Stepwise mutation of a minibinder against a SiaC family protein

The target was a SiaC family regulatory phosphoprotein domain-containing protein from Ekhidna, and the sequence used may represent one domain of it. The binding site lay mainly on β-strands and their adjoining loops, with a helix at one edge.

Target sequence: MSENEDVIPSVRFNPSTGLLKIEGRSAMRDVQDFYLPIIEQVKNTTVPTFIVEIKLEHFDTGTMKCLFLLMKELKEKQAMGAMIMVRWFSEAGDEDHRELGEDLESRSDLKFNYVSK

The starting binder was a helical miniprotein of 77 residues: QNFSERYKELIEEARKLLRELEGMDSISEEQYRRLIRIARRIYKAYEEEELTEEQERELVDVLSDLMFLLMKFASSQ

Here is the predicted structure of the unmutated complex.
Amino acid sequence: MSENEDVIPSVRFNPSTGLLKIEGRSAMRDVQDFYLPIIEQVKNTTVPTFIVEIKLEHFDTGTMKCLFLLMKELKEKQAMGAMIMVRWFSEAGDEDHRELGEDLESRSDLKFNYVSK
Amino acid sequence: QNFSERYKELIEEARKLLRELEGMDSISEEQYRRLIRIARRIYKAYEEEELTEEQERELVDVLSDLMFLLMKFASSQ
């Protein structure tokens, strides 16, 4: 589990409901190869609601860029009439982690729901 | 009528609907349409209105519950 191994999160997307869950740790070299297919699935899904739960206890800069691409796709869904709720999960007292969510929120022009665990 | 009063009425209407639908396994088409209509009104306020921190926390709480209900009943047709 240590040295040289990519750490890949659990991702579950239900295209029938619009519920997307990204959970765990995300640090990998080919980050776009992992996330772009998920973003394409979201792009190809037409539902009235999307709830996106982001429970990443650790993630790298590459993951952050892919999360932004996901937010852009969700913003397009919002523009087409979908209701979007992004739930950003942080440990209580972890201000640095919360601030990363707030930075992403600011850049995406979507509103996030901040959940403390 | 000021915004604070309109906000309270919107939240109360949403909470009443959440209580009516609590624990149900299925709902009618009319109930589903009402759920969508109320959720969209709450969502529009969330997007467009200047809310206090307290109002935003309350509204997000209600909106989250409404959206999960929509997800629950969307697949039942």

The binder's second helix met target Q78, G81, M83, I84 and K111. Its third helix lay across target T17 to L19, T49 to I51, M83, M85 and N113. All structures and changes in binding described here came from computational prediction, and none was measured experimentally. Mutations always refer to the binder, and each design was made from and compared with the incumbent, the best design up to that point.

The first design combined Y43M and S64V, and its predicted affinity was about unchanged. In helix 2, Y43 had hydrogen-bonded to target Q78 and the I84 backbone while resting against M83 and I84, whereas methionine kept only the M83 contact. In helix 3, valine engaged target M85 and R87, where serine had only grazed M85. A gain may have offset a loss, and the starting design remained the incumbent.

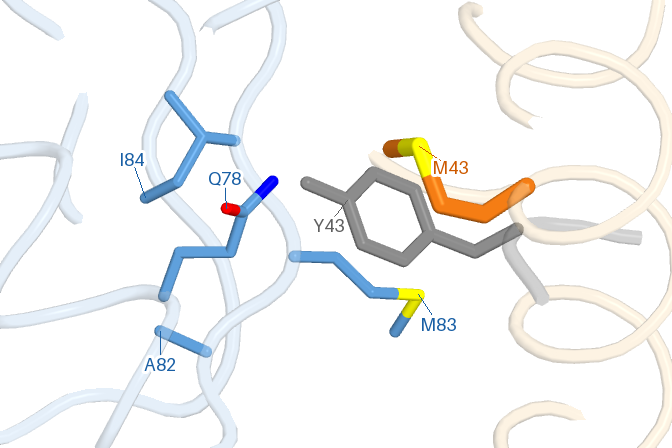
Y43M beside target Q78, A82, M83 and I84, with the old side chain in gray, the new one in orange and target residues in blue. In every panel, a dashed line is a polar contact in that particular model; the text follows the consensus of the predictions, so the two can differ.

E5R together with F68L was predicted to be harmless. Position 5, in helix 1, had no lasting contact with the target as either residue. In helix 3, the smaller leucine retained target I51 but no longer reached L19, suggesting that the full reach of the phenyl ring was dispensable. Neither mutation was kept.

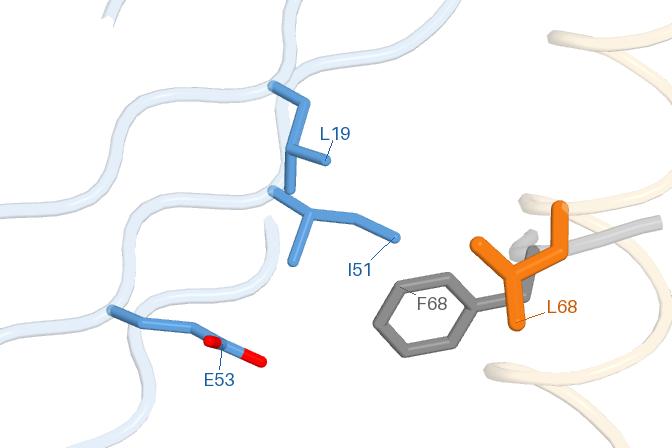
F68L with target L19, I51 and E53.

E47P lowered the predicted affinity. The glutamate's hydrogen bond to target Q78 disappeared, as did the backbone hydrogen bond from binder Y46 to target K111 and the contact of binder L70 with target T49. New contacts from binder D61 to target N113 and binder F68 to target R87 did not compensate. Proline lacks an amide hydrogen and may have distorted helix 2.

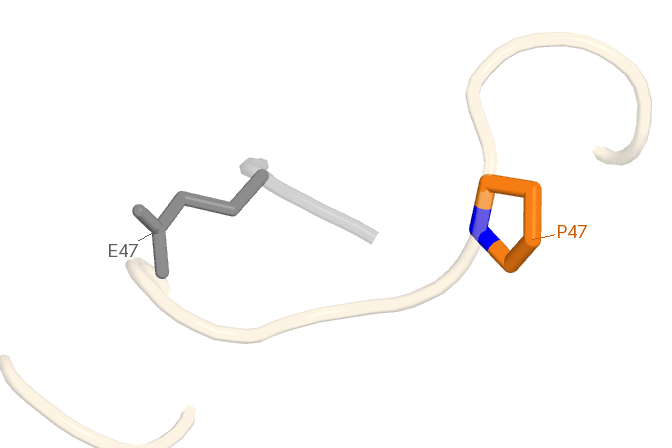
E47P, with the old binder laid onto the new pose and no target residue near enough to be drawn.

A39K was predicted to be severely damaging. The alanine in helix 2 had sat against target M83, and with lysine there the binder could not be placed reliably on the target. A long, charged side chain probably could not be accommodated in this close, nonpolar contact.

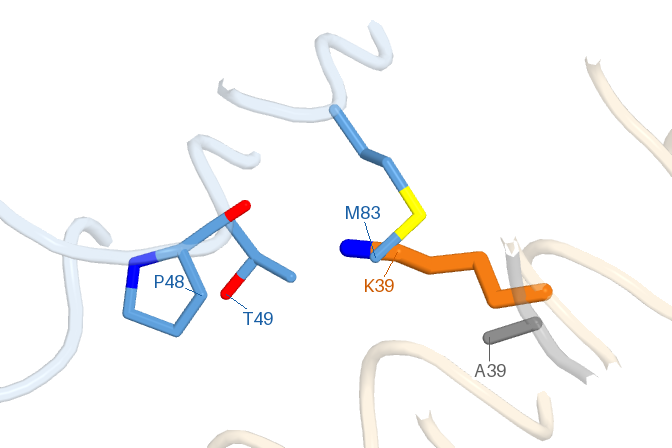
The A39K variant laid onto the earlier design's pose, with target P48, T49 and M83.

With R40E, the modelled interaction became weaker. Glutamate still lay against target M83 from helix 2, but the arginine's hydrogen bond to the G81 backbone was gone. Arginine can donate a hydrogen bond to a backbone carbonyl, which a carboxylate cannot, and this may account for the loss.

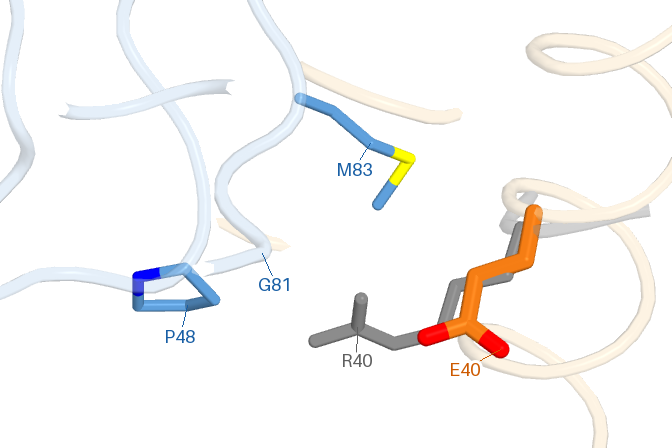
R40E near target P48, G81 and M83.

The pair A39T and M71F was predicted to destabilize the complex greatly. Threonine preserved the contact with target M83. In helix 3, M71 had spread over target T17 to L19 and T49 to I51, but phenylalanine left L19, F50 and I51 and reached toward S16, V47 and P48. Binder L70 also lost target T49. The rigid ring may have fitted poorly where a flexible chain had settled, although the added bulk at position 39 could also have been responsible.

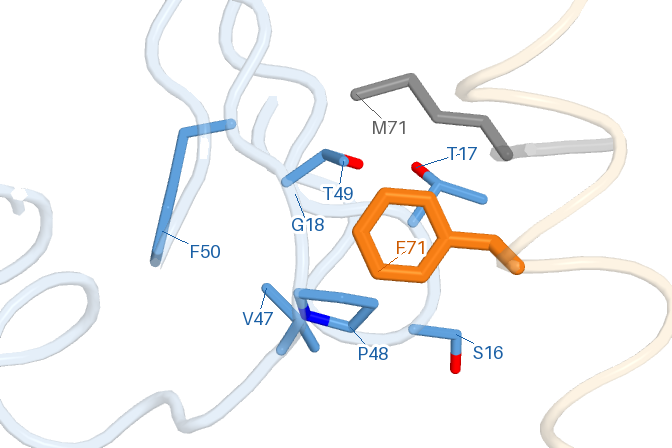
M71F among target S16, T17, G18, V47, P48, T49 and F50.

Y43W and Y46K, both in helix 2, gave a much lower predicted affinity. W43 touched target Q78, M83 and I84 without the tyrosine's hydrogen bonds. K46 stayed against target K111 but lost the backbone hydrogen bond, and binder E47 no longer bonded to target Q78. Since methionine had been tolerated at position 43 alongside S64V, the missing tyrosine bonds seemed an incomplete explanation. The bulk of the indole or the pairing of like charges at target K111 may have contributed.

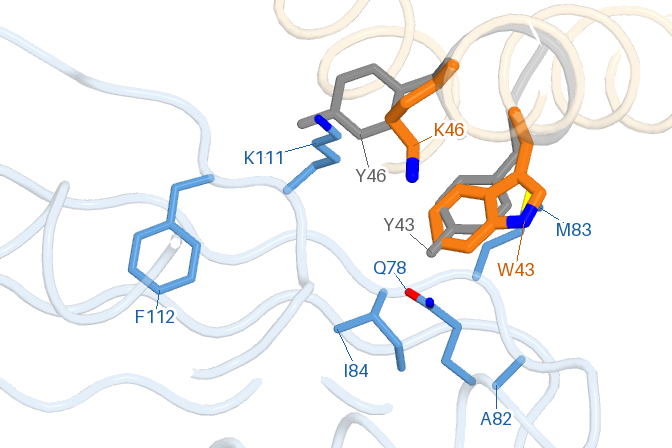
Y43W and Y46K with target Q78, A82, M83, I84, K111 and F112.

Introducing E47H and S64N made little difference to the modelled interaction. Histidine only brushed target Q78 and K111, and asparagine made glancing contact with target M85, R87 and N113. The glutamate's hydrogen bond to target Q78 thus appeared expendable, supporting a backbone explanation for the earlier proline result. The incumbent was retained.

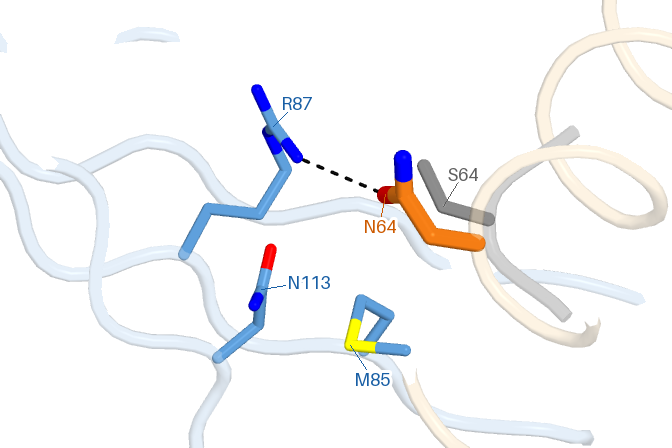
S64N near target M85, R87 and N113.

A39V with E56K was predicted to be harmful. Valine remained against target M83, while position 56, in helix 3, lost its faint contact with target K111. The hydrogen bond from binder E47 to target Q78 also vanished. Crowding by the branched valine and repulsion between the lysines were both plausible, and this design could not separate them.

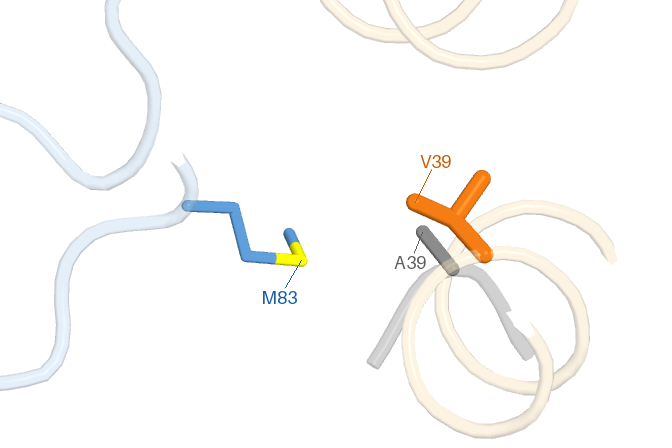
A39V against target M83.

After M67V, the modelled interaction was far weaker. M67, in helix 3, had bridged target T49 and I51 on one strand and M83 and M85 on its neighbour. Valine reached only T49 and I51. Binder L70 also lost target T49, and binder M71 lost target G18 and T49, suggesting that the long methionine helped to seat this whole stretch of helix.

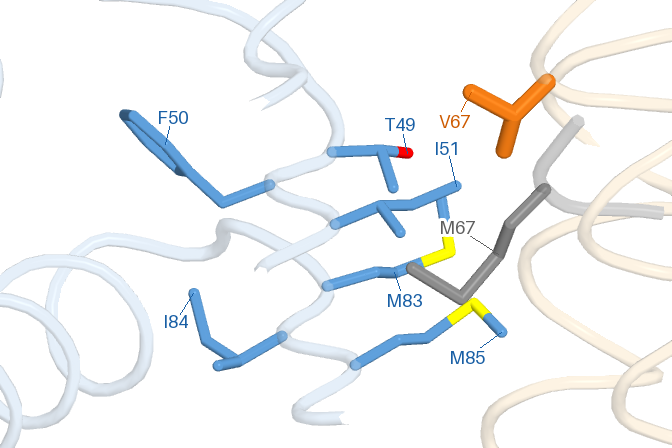
M67V with target T49, F50, I51, M83, I84 and M85.

E47R combined with L70V raised the predicted affinity. Arginine gave up the hydrogen bond to target Q78 and merely skimmed that residue. In helix 3, valine touched target P48 as well as T49, where leucine had touched T49 alone. The compact side chain may have fitted more closely against this loop, but neither mutation was tested alone. Both were carried forward in the new incumbent.

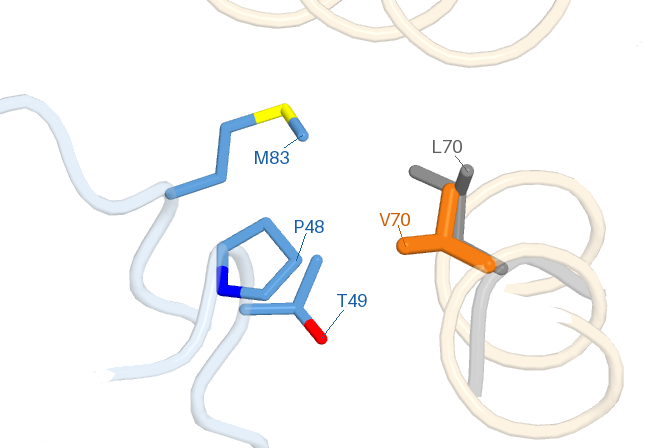
L70V beside target P48, T49 and M83.

The next design, Y46T with V60E, was predicted to destabilize the complex. In the incumbent, Y46 lay along target K111 and hydrogen-bonded to both K111 and the F112 backbone, whereas threonine made no persistent contact. In helix 3, E60 formed a salt bridge with target K111 in place of the valine's contact with N113. Binder L63 lost target M85, and binder M71 lost target G18 and T49. The new ion pair apparently could not repay the lost packing.

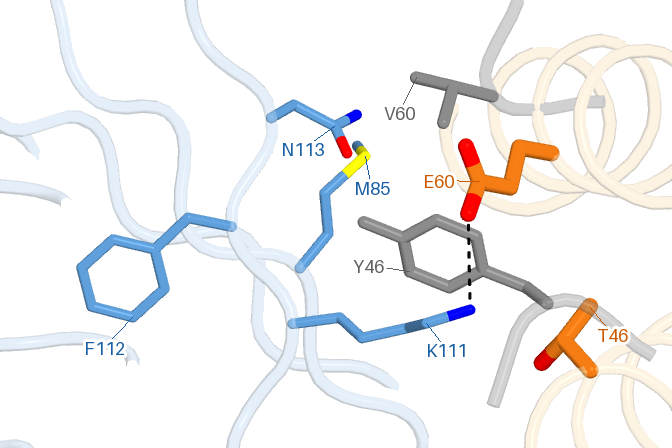
Y46T and V60E with target M85, K111, F112 and N113.

For A39M, predicted affinity fell sharply. Methionine reached target T49 in addition to M83, but binder M67 lost target M83 and binder M71 lost target G18 and T49. The larger residue probably intruded on space needed by helix 3. As methionine is uncharged, size alone seemed enough to cause trouble at position 39.

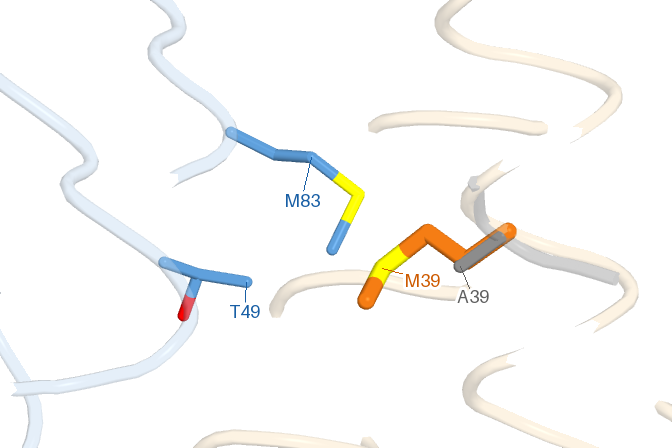
A39M against target T49 and M83.

I36F and M67I were together predicted to be highly damaging. In helix 2, phenylalanine rested on target P48 and M83, where isoleucine had scarcely reached P48. I67 kept target T49 and I51 but lost M83 and M85, just as valine had. That resemblance pointed to the shortened reach at position 67, although a cost from the phenylalanine could not be excluded.

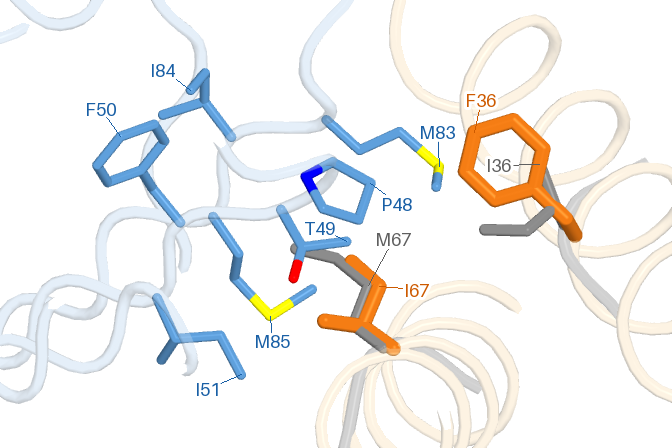
M67I and I36F with target P48, T49, F50, I51, M83, I84 and M85.

Y32W with V60T left the predicted affinity roughly where it was. Position 32, in helix 2, lost a marginal contact with target P48, and threonine, similar in shape to valine, stayed against target N113. Binder Y46 exchanged its hydrogen bond to the target F112 backbone for one to the K111 backbone, while binder M67 gained target I84 and binder M71 lost target T49. These shifts seemed to balance, and the mutations were not retained.

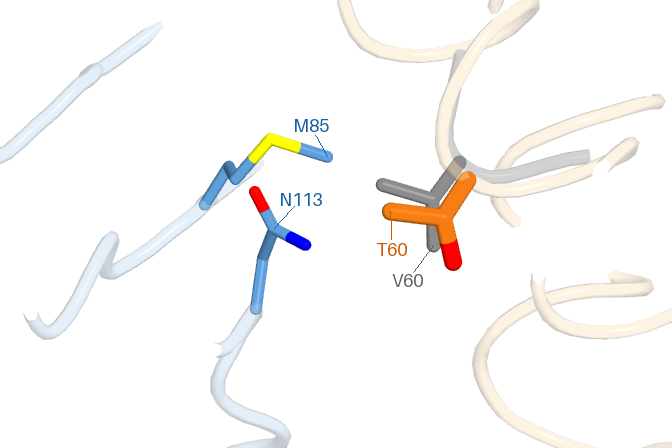
V60T near target M85 and N113.

R40L weakened the modelled interaction. Like glutamate before it, leucine kept the contact with target M83 but lacked the hydrogen bond to the G81 backbone. In helix 3, binder S64, F68 and M71 lost target M85, I51 and G18, respectively. Since both an acidic and a nonpolar replacement had fared worse, the arginine's length and hydrogen-bonding ability probably mattered.

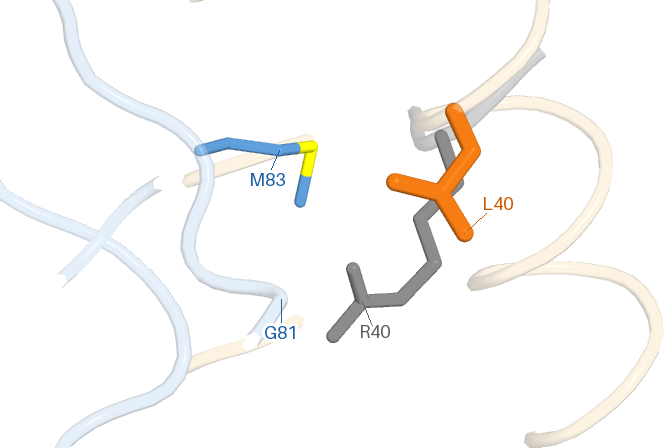
R40L beside target G81 and M83.

Combining Y43T and R47A was predicted to be very harmful. Threonine retained target M83 but lost I84 and the hydrogen bonds, and alanine did not reach target Q78. Binder Y46 lost its backbone hydrogen bond to target K111, binder E56 lost the salt bridge it made with K111 in the incumbent, and binder S64 left target M85. Methionine at position 43 had shed the same direct contacts without an evident penalty in its design, so shortening both side chains may have loosened this end of the interface more broadly.

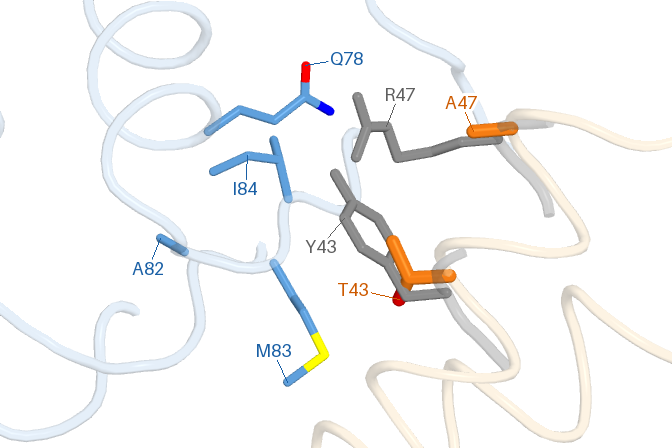
Y43T and R47A with target Q78, A82, M83 and I84.

A39S was predicted to be tolerated. Serine held the contact with target M83, while binder A74 gained target P48 and binder S64 lost target M85. Serine was the replacement closest in size to alanine, consistent with a position limited more by space than by polarity. The incumbent kept its alanine.

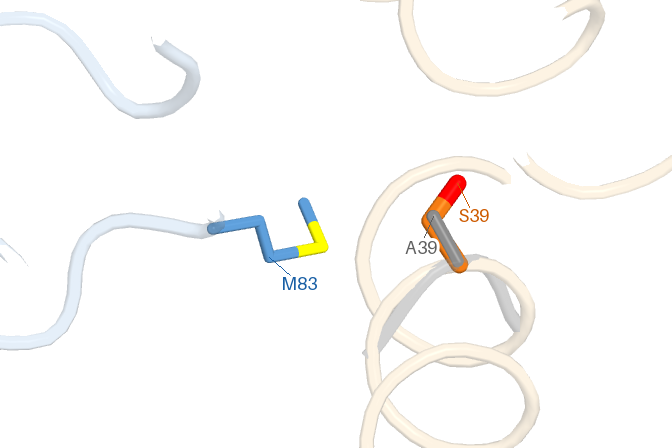
A39S against target M83.

Y46W was predicted to be advantageous. Tryptophan preserved the backbone hydrogen bond to target K111 and gave up the tyrosine's bond to the F112 backbone, but it lay across target M85, K111, F112 and N113. Binder A74 also gained target P48. The broader ring probably covered this patch more completely, in keeping with the poorer results of the designs bearing lysine or threonine here. The mutation was kept.

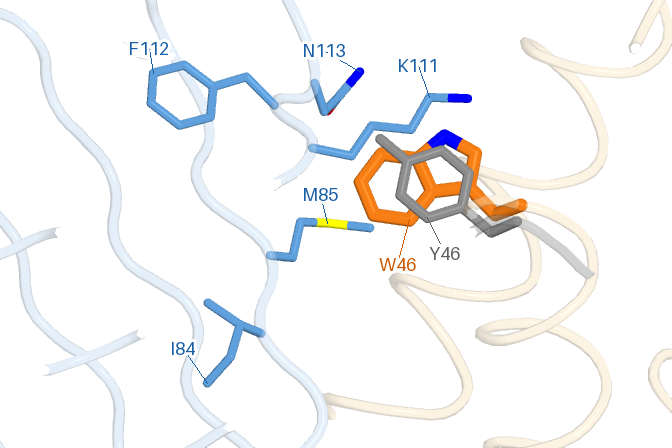
Y46W with target I84, M85, K111, F112 and N113.

This last design was the best overall, differing from the start by Y46W, E47R and L70V. Its predicted affinity was far higher than that of the starting binder, and its interface was modelled with confidence.

Final sequence: QNFSERYKELIEEARKLLRELEGMDSISEEQYRRLIRIARRIYKAWREEELTEEQERELVDVLSDLMFLVMKFASSQ

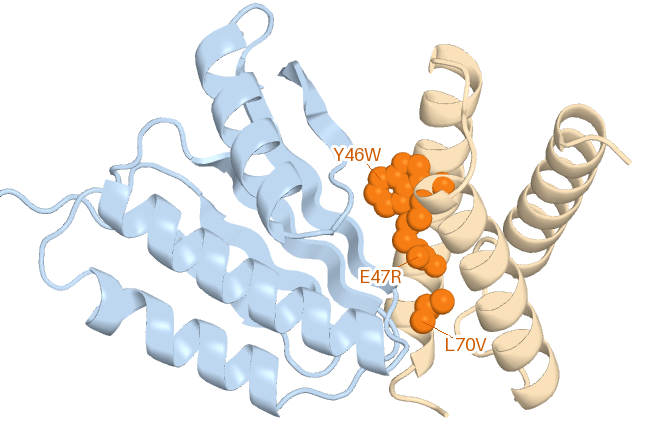
The final complex, with the target in pale blue, the binder in pale orange and the side chains that differ from the start as orange spheres.

Taken together, the predictions favored a binder that covered the target's strands with long, flexible nonpolar side chains. In helix 3, these were M67, spanning target T49, I51, M83 and M85, and M71, spanning target T17 to L19 and T49 to I51, with binder L63 and F68 in support. In helix 2, they favored a large aromatic at position 46, best as tryptophan, and a small alanine or serine at position 39 against target M83. Arginine was preferred at position 40, although its hydrogen bond to target G81 was absent from the final model. Tyrosine suited position 43 beside target Q78 and I84, with methionine tolerated alongside S64V. R47 and V70 were favored as a pair, and binder E56 supplied a salt bridge to target K111.

The predictions argued against bulk at position 39, shorter branched residues at 67, proline at 47, and glutamate or leucine at 40. On the less certain evidence of paired mutations, they also disfavored phenylalanine at 71, tryptophan or threonine at 43, lysine or threonine at 46, and lysine at 56.